# Mutations in a nanobody designed against Streptomyces Cas2

The starting design is a 119-residue nanobody (VHH) that sits across a helix and a neighbouring strand of its target, the CRISPR-associated endoribonuclease Cas2 from Streptomyces.

Target sequence: MMDLLLTYDVDTTSPEGAKRLRRVAKLCEGYGLRVQKSVFEIVADDAELLRLLARIDSTIDTERDSIRIYRLPHNGLADVQTLGIARVQSHRDDLVL

Starting design: QVQLQESGGGLVQSGGSLRLSCAASRNISKFFLMGWYRQAPGNQRELVASIFNDGGTNYVDSVKGRFTISRDIAENTVYLQMNSLNPEDTAVYYCKGSRLLGGRLVSYWGKGTQVTVSS

Predicted complex (target, then binder):
């Protein structure tokens, strides 16, 4: 199992881009914990990571969108400091900022 | 820098077979995913088949049972065996390779090879 941080920046200047953003977020929600609007904490084995990457690759426009995956040290997701609200964001966003 | 070069396209009669090759300039074991896409005139480019670096494969429903993706790591080449071709398979076929480079998802495309299936 690997501790991963996945971040994305999808070009939403078009309706097609807005659709890609929603689809990327939905894919990532199936694999990990949404900690920011475009940031997911993921615990996955190699096979799970490969399947996620393949789905994202088929969803994004690699000329317009950017995906970054950071492999953290073992148990690196347990060593996170936060300021402000530390709740997981959801599609029904119930946080008051 | 990675270059992908497709070959093996051409004109074939309906019911025929073709084998496409995609030669990579670098070790294909570096790609977590390689695949074939196709684009017919007036259409968007669509996935046809893909192969993971662990050997797992995916196919679009319209080609299942007729097309087979494979690879030869020693030759740095990915293949698409296309059997029972029909005119609807006519398109430009593109090879795509995707990898992580410093944590960034990066994709490379070949220039494409024409496949034309006559009735």
């Amino acid at each position: 199992m690997m501790d991963l941080l996945l971040t994305y920046d999808v070009d939403t200047t078009s309706p097609e881009g807005a659709k890609r953003l929603r689809r990327v977020a939905k894919l990532c929600e199936g694999y990990g914990l949404r900690v920011q609007k475009s940031v997911f904490e993921i615990v996955a084995d190699d096979a799970e990571l490969l399947r996620l990457l393949a789905r994202i690759d088929s969803t994004i426009d690699t000329e317009r969108d950017s995906i970054r995956i950071y492999r953290l040290p073992h148990n690196g997701l347990a060593d996170v400091q936060t300021l402000g609200i530390a709740r997981v964001q959801s599609h029904r966003d119930d946080l008051v900022l | 820098q990675v270059q992908l070069q497709e070959s093996g396209g051409g004109l074939v009669q309906s019911g025929g077979s073709l084998r496409l090759s995609c030669a990579a300039s670098r070790n294909i074991s570096k790609f977590f995913l390689m695949g074939w896409y196709r684009q017919a005139p007036g259409n968007q480019r669509e996935l046809v088949a893909s192969i993971f670096n662990d050997g797992g494969t995916n196919y679009v429903d319209s080609v299942k049972g007729r097309f087979t993706i494979s690879r030869d790591i020693a030759e740095n080449t990915v293949y698409l065996q296309m059997n029972s071709l029909n005119p609807e398979d006519t398109a430009v076929y593109y090879c795509k390779g995707s990898r992580l480079l410093g944590g960034r998802l990066v994709s490379y495309w070949g220039k494409g090879t024409q496949v034309t299936v006559s009735s």

Residues are numbered sequentially along each chain, not by an antibody scheme. All structures and effects are computed rather than measured, with each effect drawn from comparing how a structure prediction model rates the interfaces.

The binder's Phe32 and Leu33 (CDR1), Phe52 (CDR2) and Leu100 (CDR3) cover a nonpolar patch formed by Leu50, Leu53 and Ala54 of the target helix. Target Asp57 makes a salt bridge with binder Lys96 and hydrogen bonds with Ser98 and Ser107. Also in CDR3, Gly103 and Leu105 form backbone hydrogen bonds with Ile69 and Ile67 of the target strand. Each variant is compared with its parent, the best design at that point.

1. Mutating Leu105 to Thr in CDR3 makes the design far less likely to bind, by the model. In the parent, this leucine rests against target Asp57 while its backbone pairs with target Ile67. The variant cannot be placed reliably, so its contacts are unknown. Threonine is shorter and more polar, and it probably fills the space between helix and strand poorly. Leu105 is retained.

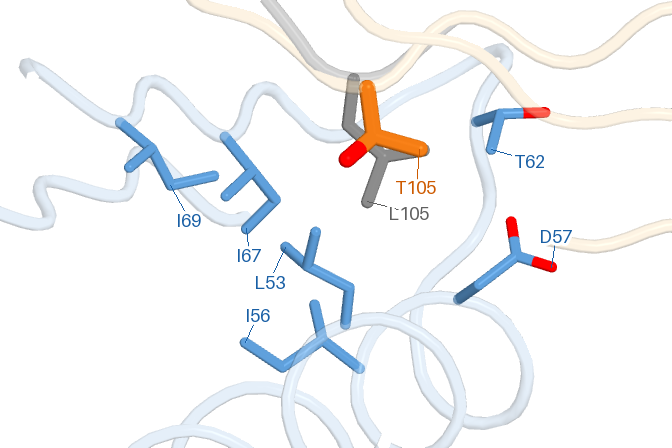
Leu105 to Thr, overlaid on the parent's pose, with the old side chain in gray, the new one in orange and target residues, including Asp57 and Ile67, in blue. The close-ups each come from a single predicted structure, whose polar contacts are dashed; some don't hold up in repeat predictions, and the text doesn't count them.

2. Phe32 to Leu in CDR1, together with Asn53 to Asp in CDR2, is predicted to weaken binding greatly. The parent's Phe32 lies on target Leu50 and Leu53, while its Asn53 only grazes Leu50. No dependable pose emerges for the variant. Losing the aromatic ring or placing a charge beside a nonpolar patch could each be responsible, and neither mutation is kept.

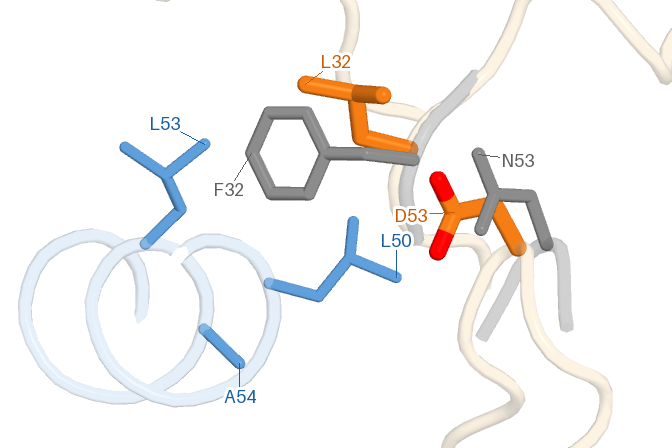
Phe32 to Leu and Asn53 to Asp, overlaid on the parent's pose beside target Leu50, Leu53 and Ala54.

3. Ser107 to Gln in CDR3 is predicted to strengthen binding. Serine hydrogen-bonds to target Asp57 and touches target Thr62. Glutamine lies against both residues and hydrogen-bonds to Thr62 and to both the side chain and backbone of Asp57. Its longer reach and amide group apparently engage partners that a short hydroxyl cannot. Elsewhere, binder Phe32 gains contact with Asp57, and binder Leu105 with target Ile60. This variant becomes the parent.

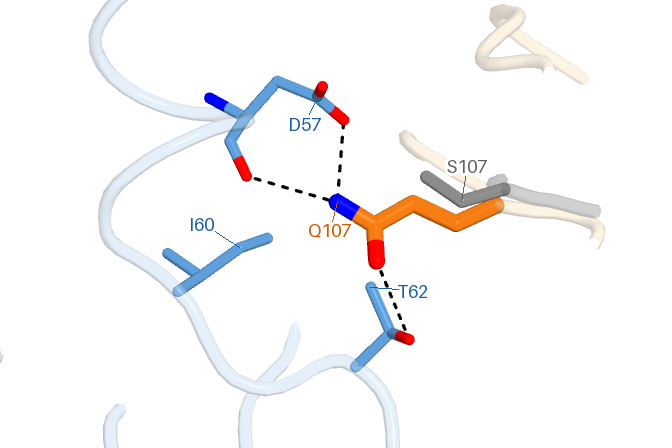
Ser107 to Gln, with target Asp57, Ile60 and Thr62.

4. With Arg104 to Glu in CDR3, the model finds the design more likely to bind. The original arginine sits close to target Arg68, bringing two positive charges together. Glutamate instead lies along Arg68, forms a salt bridge with it and adds a hydrogen bond to target Ser66. Exchanging repulsion for attraction is the likely source of the gain, and Glu104 is carried forward.

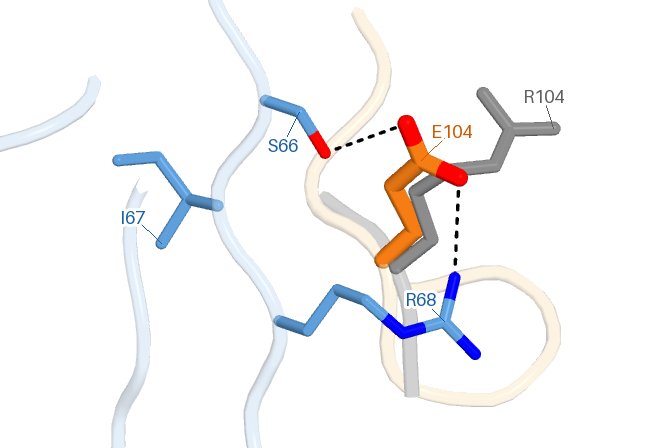
Arg104 to Glu, with target Ser66, Ile67 and Arg68.

5. Asp54 to Ile in CDR2 and Val106 to Thr in CDR3 leave predicted binding essentially unchanged. Isoleucine settles against target Leu50, which the aspartate only brushes, while threonine loses valine's marginal contact with target Thr62. Binder Phe32 also loses its contact with target Asp57. These changes may cancel, or both positions may be too peripheral to matter much. The parent stands.

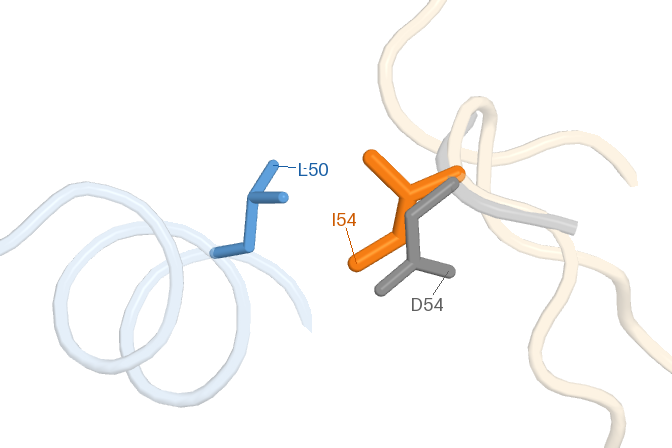
Binder Asp54 to Ile, with target Leu50.

6. Changing Phe32 to Ile in CDR1 lowers the modelled likelihood of binding. The phenyl ring spans target Leu50, Leu53 and Asp57, whereas isoleucine reaches only Leu53. Binder Leu33 picks up a contact with Asp57, but binder Leu105 loses target Ile60. Nonpolar character alone seems insufficient here, since the smaller, branched side chain covers less of the helix. Phe32 stays.

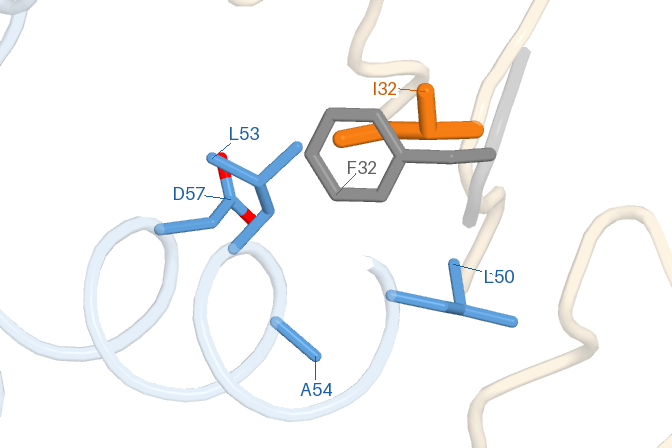
Phe32 to Ile, with target Leu50, Leu53, Ala54 and Asp57.

7. Leu33 to Ile in CDR1, combined with Gly103 to Asn in CDR3, is predicted to strengthen binding. Asn103 preserves the backbone hydrogen bond to target Ile69 and adds packing against Ile69 and Tyr70. Ile33 only skims target Ala54 and Asp57, where leucine rests fully on Ala54. Binder Gln107 gains a backbone hydrogen bond to target Thr62, although it and Leu105 no longer pack against Asp57. Giving position 103 a side chain that meets the strand is a plausible benefit, but the two mutations are not tested separately. Both enter the parent.

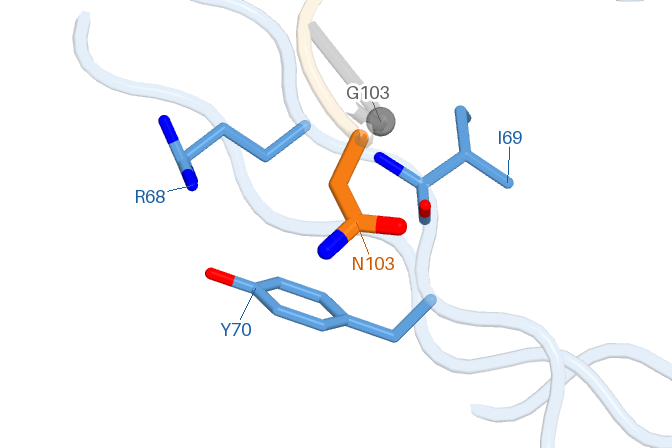
Gly103 to Asn, with target Arg68, Ile69 and Tyr70.

8. A variant carrying Phe52 to Ala in CDR2 and Glu104 to Pro in CDR3 is much less likely to bind, by the model. In the parent, Phe52 covers target Leu50 and Ala54, and Glu104 engages target Ser66 and Arg68. The model finds no convincing arrangement for the variant. Alanine removes most of a nonpolar side chain, while proline removes the charge and may distort the backbone between two strand-pairing residues. Either could explain the loss, and both are discarded.

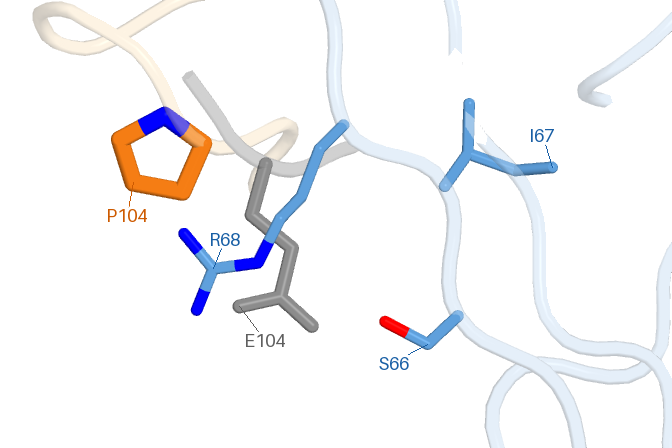
Glu104 to Pro, with target Ser66, Ile67 and Arg68.

9. Leu100 to Val in CDR3 has no appreciable effect on predicted binding. Leucine sits against target Leu53, whereas the shorter valine makes only glancing contact with target Leu53 and Ile69. Close packing at this position therefore appears to contribute little, at least when the replacement is another aliphatic residue. The parent keeps Leu100.

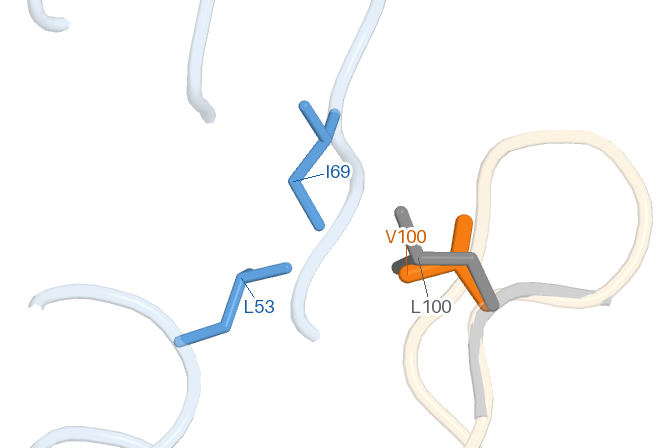
Leu100 to Val, with target Leu53 and Ile69.

10. Asn103 to Ser and Gln107 to Thr, both in CDR3, are predicted to weaken binding sharply. Ser103 keeps the backbone bond to target Ile69 and the contact with Tyr70, trading packing on Ile69 for a hydrogen bond to target Arg68. In this parent, Gln107 bonds to the backbone of target Asp57, Ile60 and Thr62 and to the Asp57 and Thr62 side chains. Threonine retains only the Asp57 side-chain bond and packing on Thr62. Binder Glu104 also loses its bond to target Ser66 and its packing on Arg68, and binder Leu105 parts from Ile60. Loss of the glutamine network probably matters, though the serine may contribute. Neither mutation is adopted.

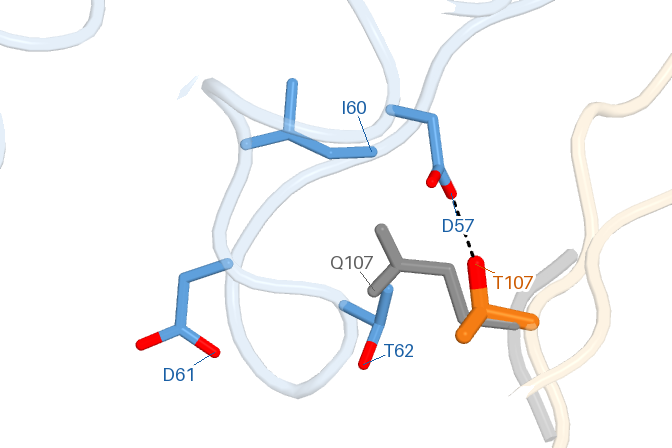
Gln107 to Thr, with target Asp57, Ile60, Asp61 and Thr62.

11. Pairing Ser98 to Asn with Leu100 to Pro in CDR3 makes binding far less likely in the model. The parent's Ser98 hydrogen-bonds to target Asp57 and its Leu100 meets target Leu53, but the variant has no trustworthy pose for comparison. Because valine is tolerated at position 100, reduced packing there is an unlikely explanation by itself. Proline may bend the loop unfavorably, or asparagine may fit poorly beside Asp57. The parent is unchanged.

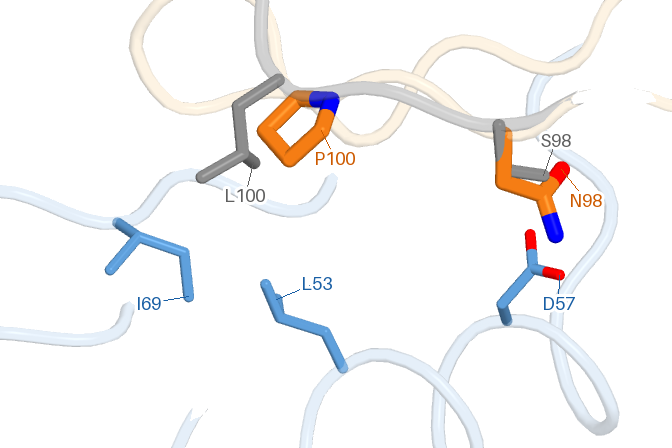
Ser98 to Asn and Leu100 to Pro, overlaid on the parent's pose beside target Leu53, Asp57 and Ile69.

12. Ser98 to Gly with Asn103 to Met, again in CDR3, is predicted to weaken binding severely. The parent uses these positions to hold target Asp57, Ile69 and Tyr70, and the variant's placement is too uncertain to show what survives. Glycine removes the hydroxyl that bonds to Asp57 and may loosen the loop, while methionine puts a longer side chain by the strand. This result and variant 11 suggest that Ser98 matters, although neither isolates it. Both mutations are dropped.

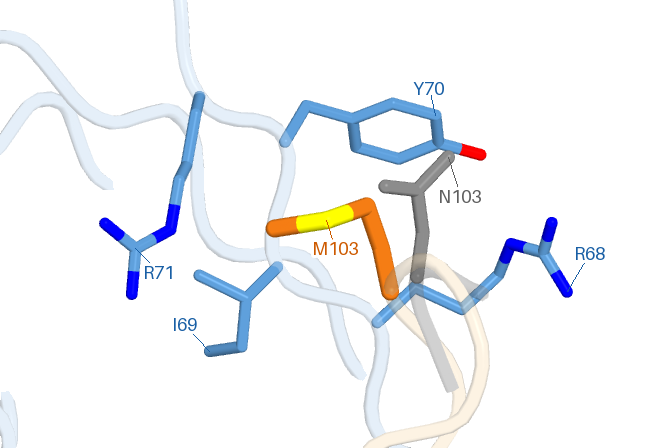
Asn103 to Met, overlaid on the parent's pose beside target Arg68, Ile69, Tyr70 and Arg71.

13. With Asn103 to Asp and Leu105 to Phe in CDR3, the design is less likely to bind, by the model. Both backbone bonds to the strand persist. Asp103 gains a salt bridge to target Arg68 but stops packing on target Ile69, and binder Glu104 loses its packing on Arg68. Where Leu105 packs only on target Ile60, phenylalanine also touches target Leu53, Ile56, Asp57, Thr62 and Ile67. These added contacts do not explain the decline. The ring may crowd the site, or the adjacent acids may compete for Arg68. The variant is set aside.

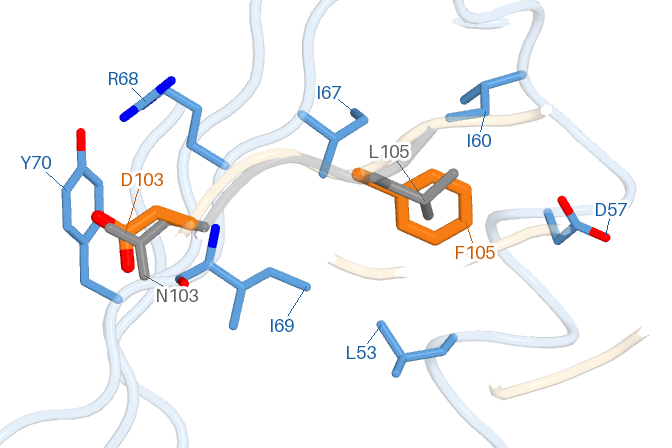
Asn103 to Asp and Leu105 to Phe, with target residues including Leu53, Ile60, Ile67, Arg68 and Tyr70.

14. Phe52 to Leu and Asn53 to Ser, neighbours in CDR2, are predicted to strengthen binding. Leu52 keeps the contact with target Leu50 but gives up target Ala54, against which binder Ile33 now packs. Ser53 lightly touches Leu50, where asparagine has no consistent contact. The smaller side chains may let CDR1 and CDR2 settle better on the helix, though the contact changes are modest and neither mutation can be credited alone. This variant becomes the parent.

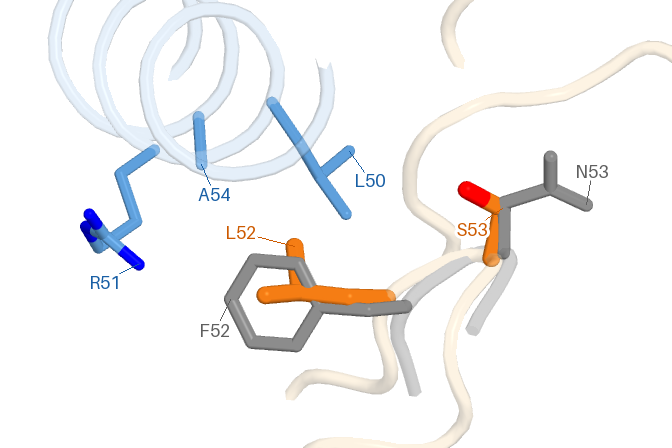
Phe52 to Leu and Asn53 to Ser, with target Leu50, Arg51 and Ala54.

15. Ile33 to Phe in CDR1 plus Leu105 to His in CDR3 greatly reduces the modelled likelihood of binding. In the parent, Ile33 lies on target Ala54 and Asp57, while Leu105 touches target Ile60 and pairs with Ile67. The variant adopts a different pose, with Phe33 against target Glu48 and Arg51, and His105 touching target Met1 and Val43 and hydrogen-bonding to Glu48. Extra bulk at position 33 or a polar ring at 105 may be incompatible with the original fit. Neither is kept.

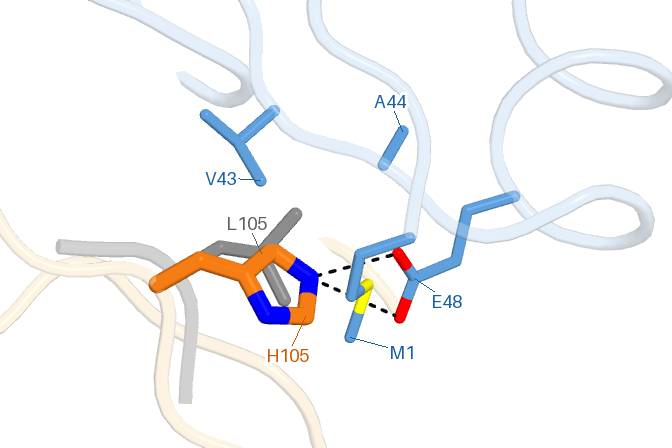
Leu105 to His, with the parent overlaid on the variant's pose beside target Met1, Val43, Ala44 and Glu48.

16. Phe32 to Trp in CDR1 is predicted to weaken binding. Tryptophan keeps the contacts with target Leu50, Leu53 and Asp57 and adds target Ala54, but binder Leu100 loses contact with Leu53. Variant 9 suggests that this loss alone should cost little, so the larger ring may disturb the fit more generally. With isoleucine also disfavored, the site seems to suit the size and shape of phenylalanine, which is retained.

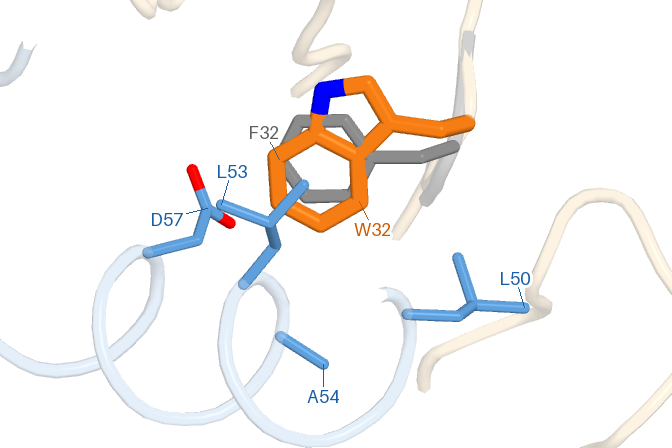
Phe32 to Trp, with target Leu50, Leu53, Ala54 and Asp57.

The best design overall is variant 14, which carries Leu33 to Ile, Phe52 to Leu, Asn53 to Ser, Gly103 to Asn, Arg104 to Glu and Ser107 to Gln. The model places its interface confidently and finds it far more likely to bind than the starting design.

Final design: QVQLQESGGGLVQSGGSLRLSCAASRNISKFFIMGWYRQAPGNQRELVASILSDGGTNYVDSVKGRFTISRDIAENTVYLQMNSLNPEDTAVYYCKGSRLLGNELVQYWGKGTQVTVSS

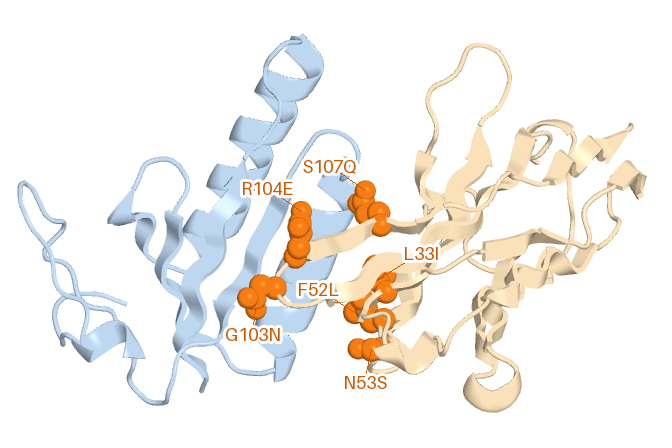
The final complex, with the target in pale blue, the binder in pale orange and side chains that differ from the start as orange spheres.

Against this target, the predictions favor a binder that holds the helix and strand together. The helix patch of target Leu50, Leu53 and Ala54 suits closely fitted nonpolar side chains: phenylalanine at binder position 32, supported by Ile33 and Leu52, with leucine or valine at 100. Target Asp57 is best served by polar partners, namely the positive charge of Lys96, the small hydroxyl of Ser98 and the long amide of Gln107, which also reaches the target loop at Ile60 and Thr62.

Along the strand, the predictions favor backbone pairing from binder positions 103 and 105, with asparagine at 103, leucine at 105 and an acidic residue between them facing target Arg68. They disfavor a positive charge at 104, isoleucine or tryptophan at 32, and threonine at 105. Paired mutations also argue, less directly, against prolines in CDR3, rings at 105, replacing Ser98 and shortening Gln107. Additional contacts from a bulkier side chain do not by themselves improve predicted binding.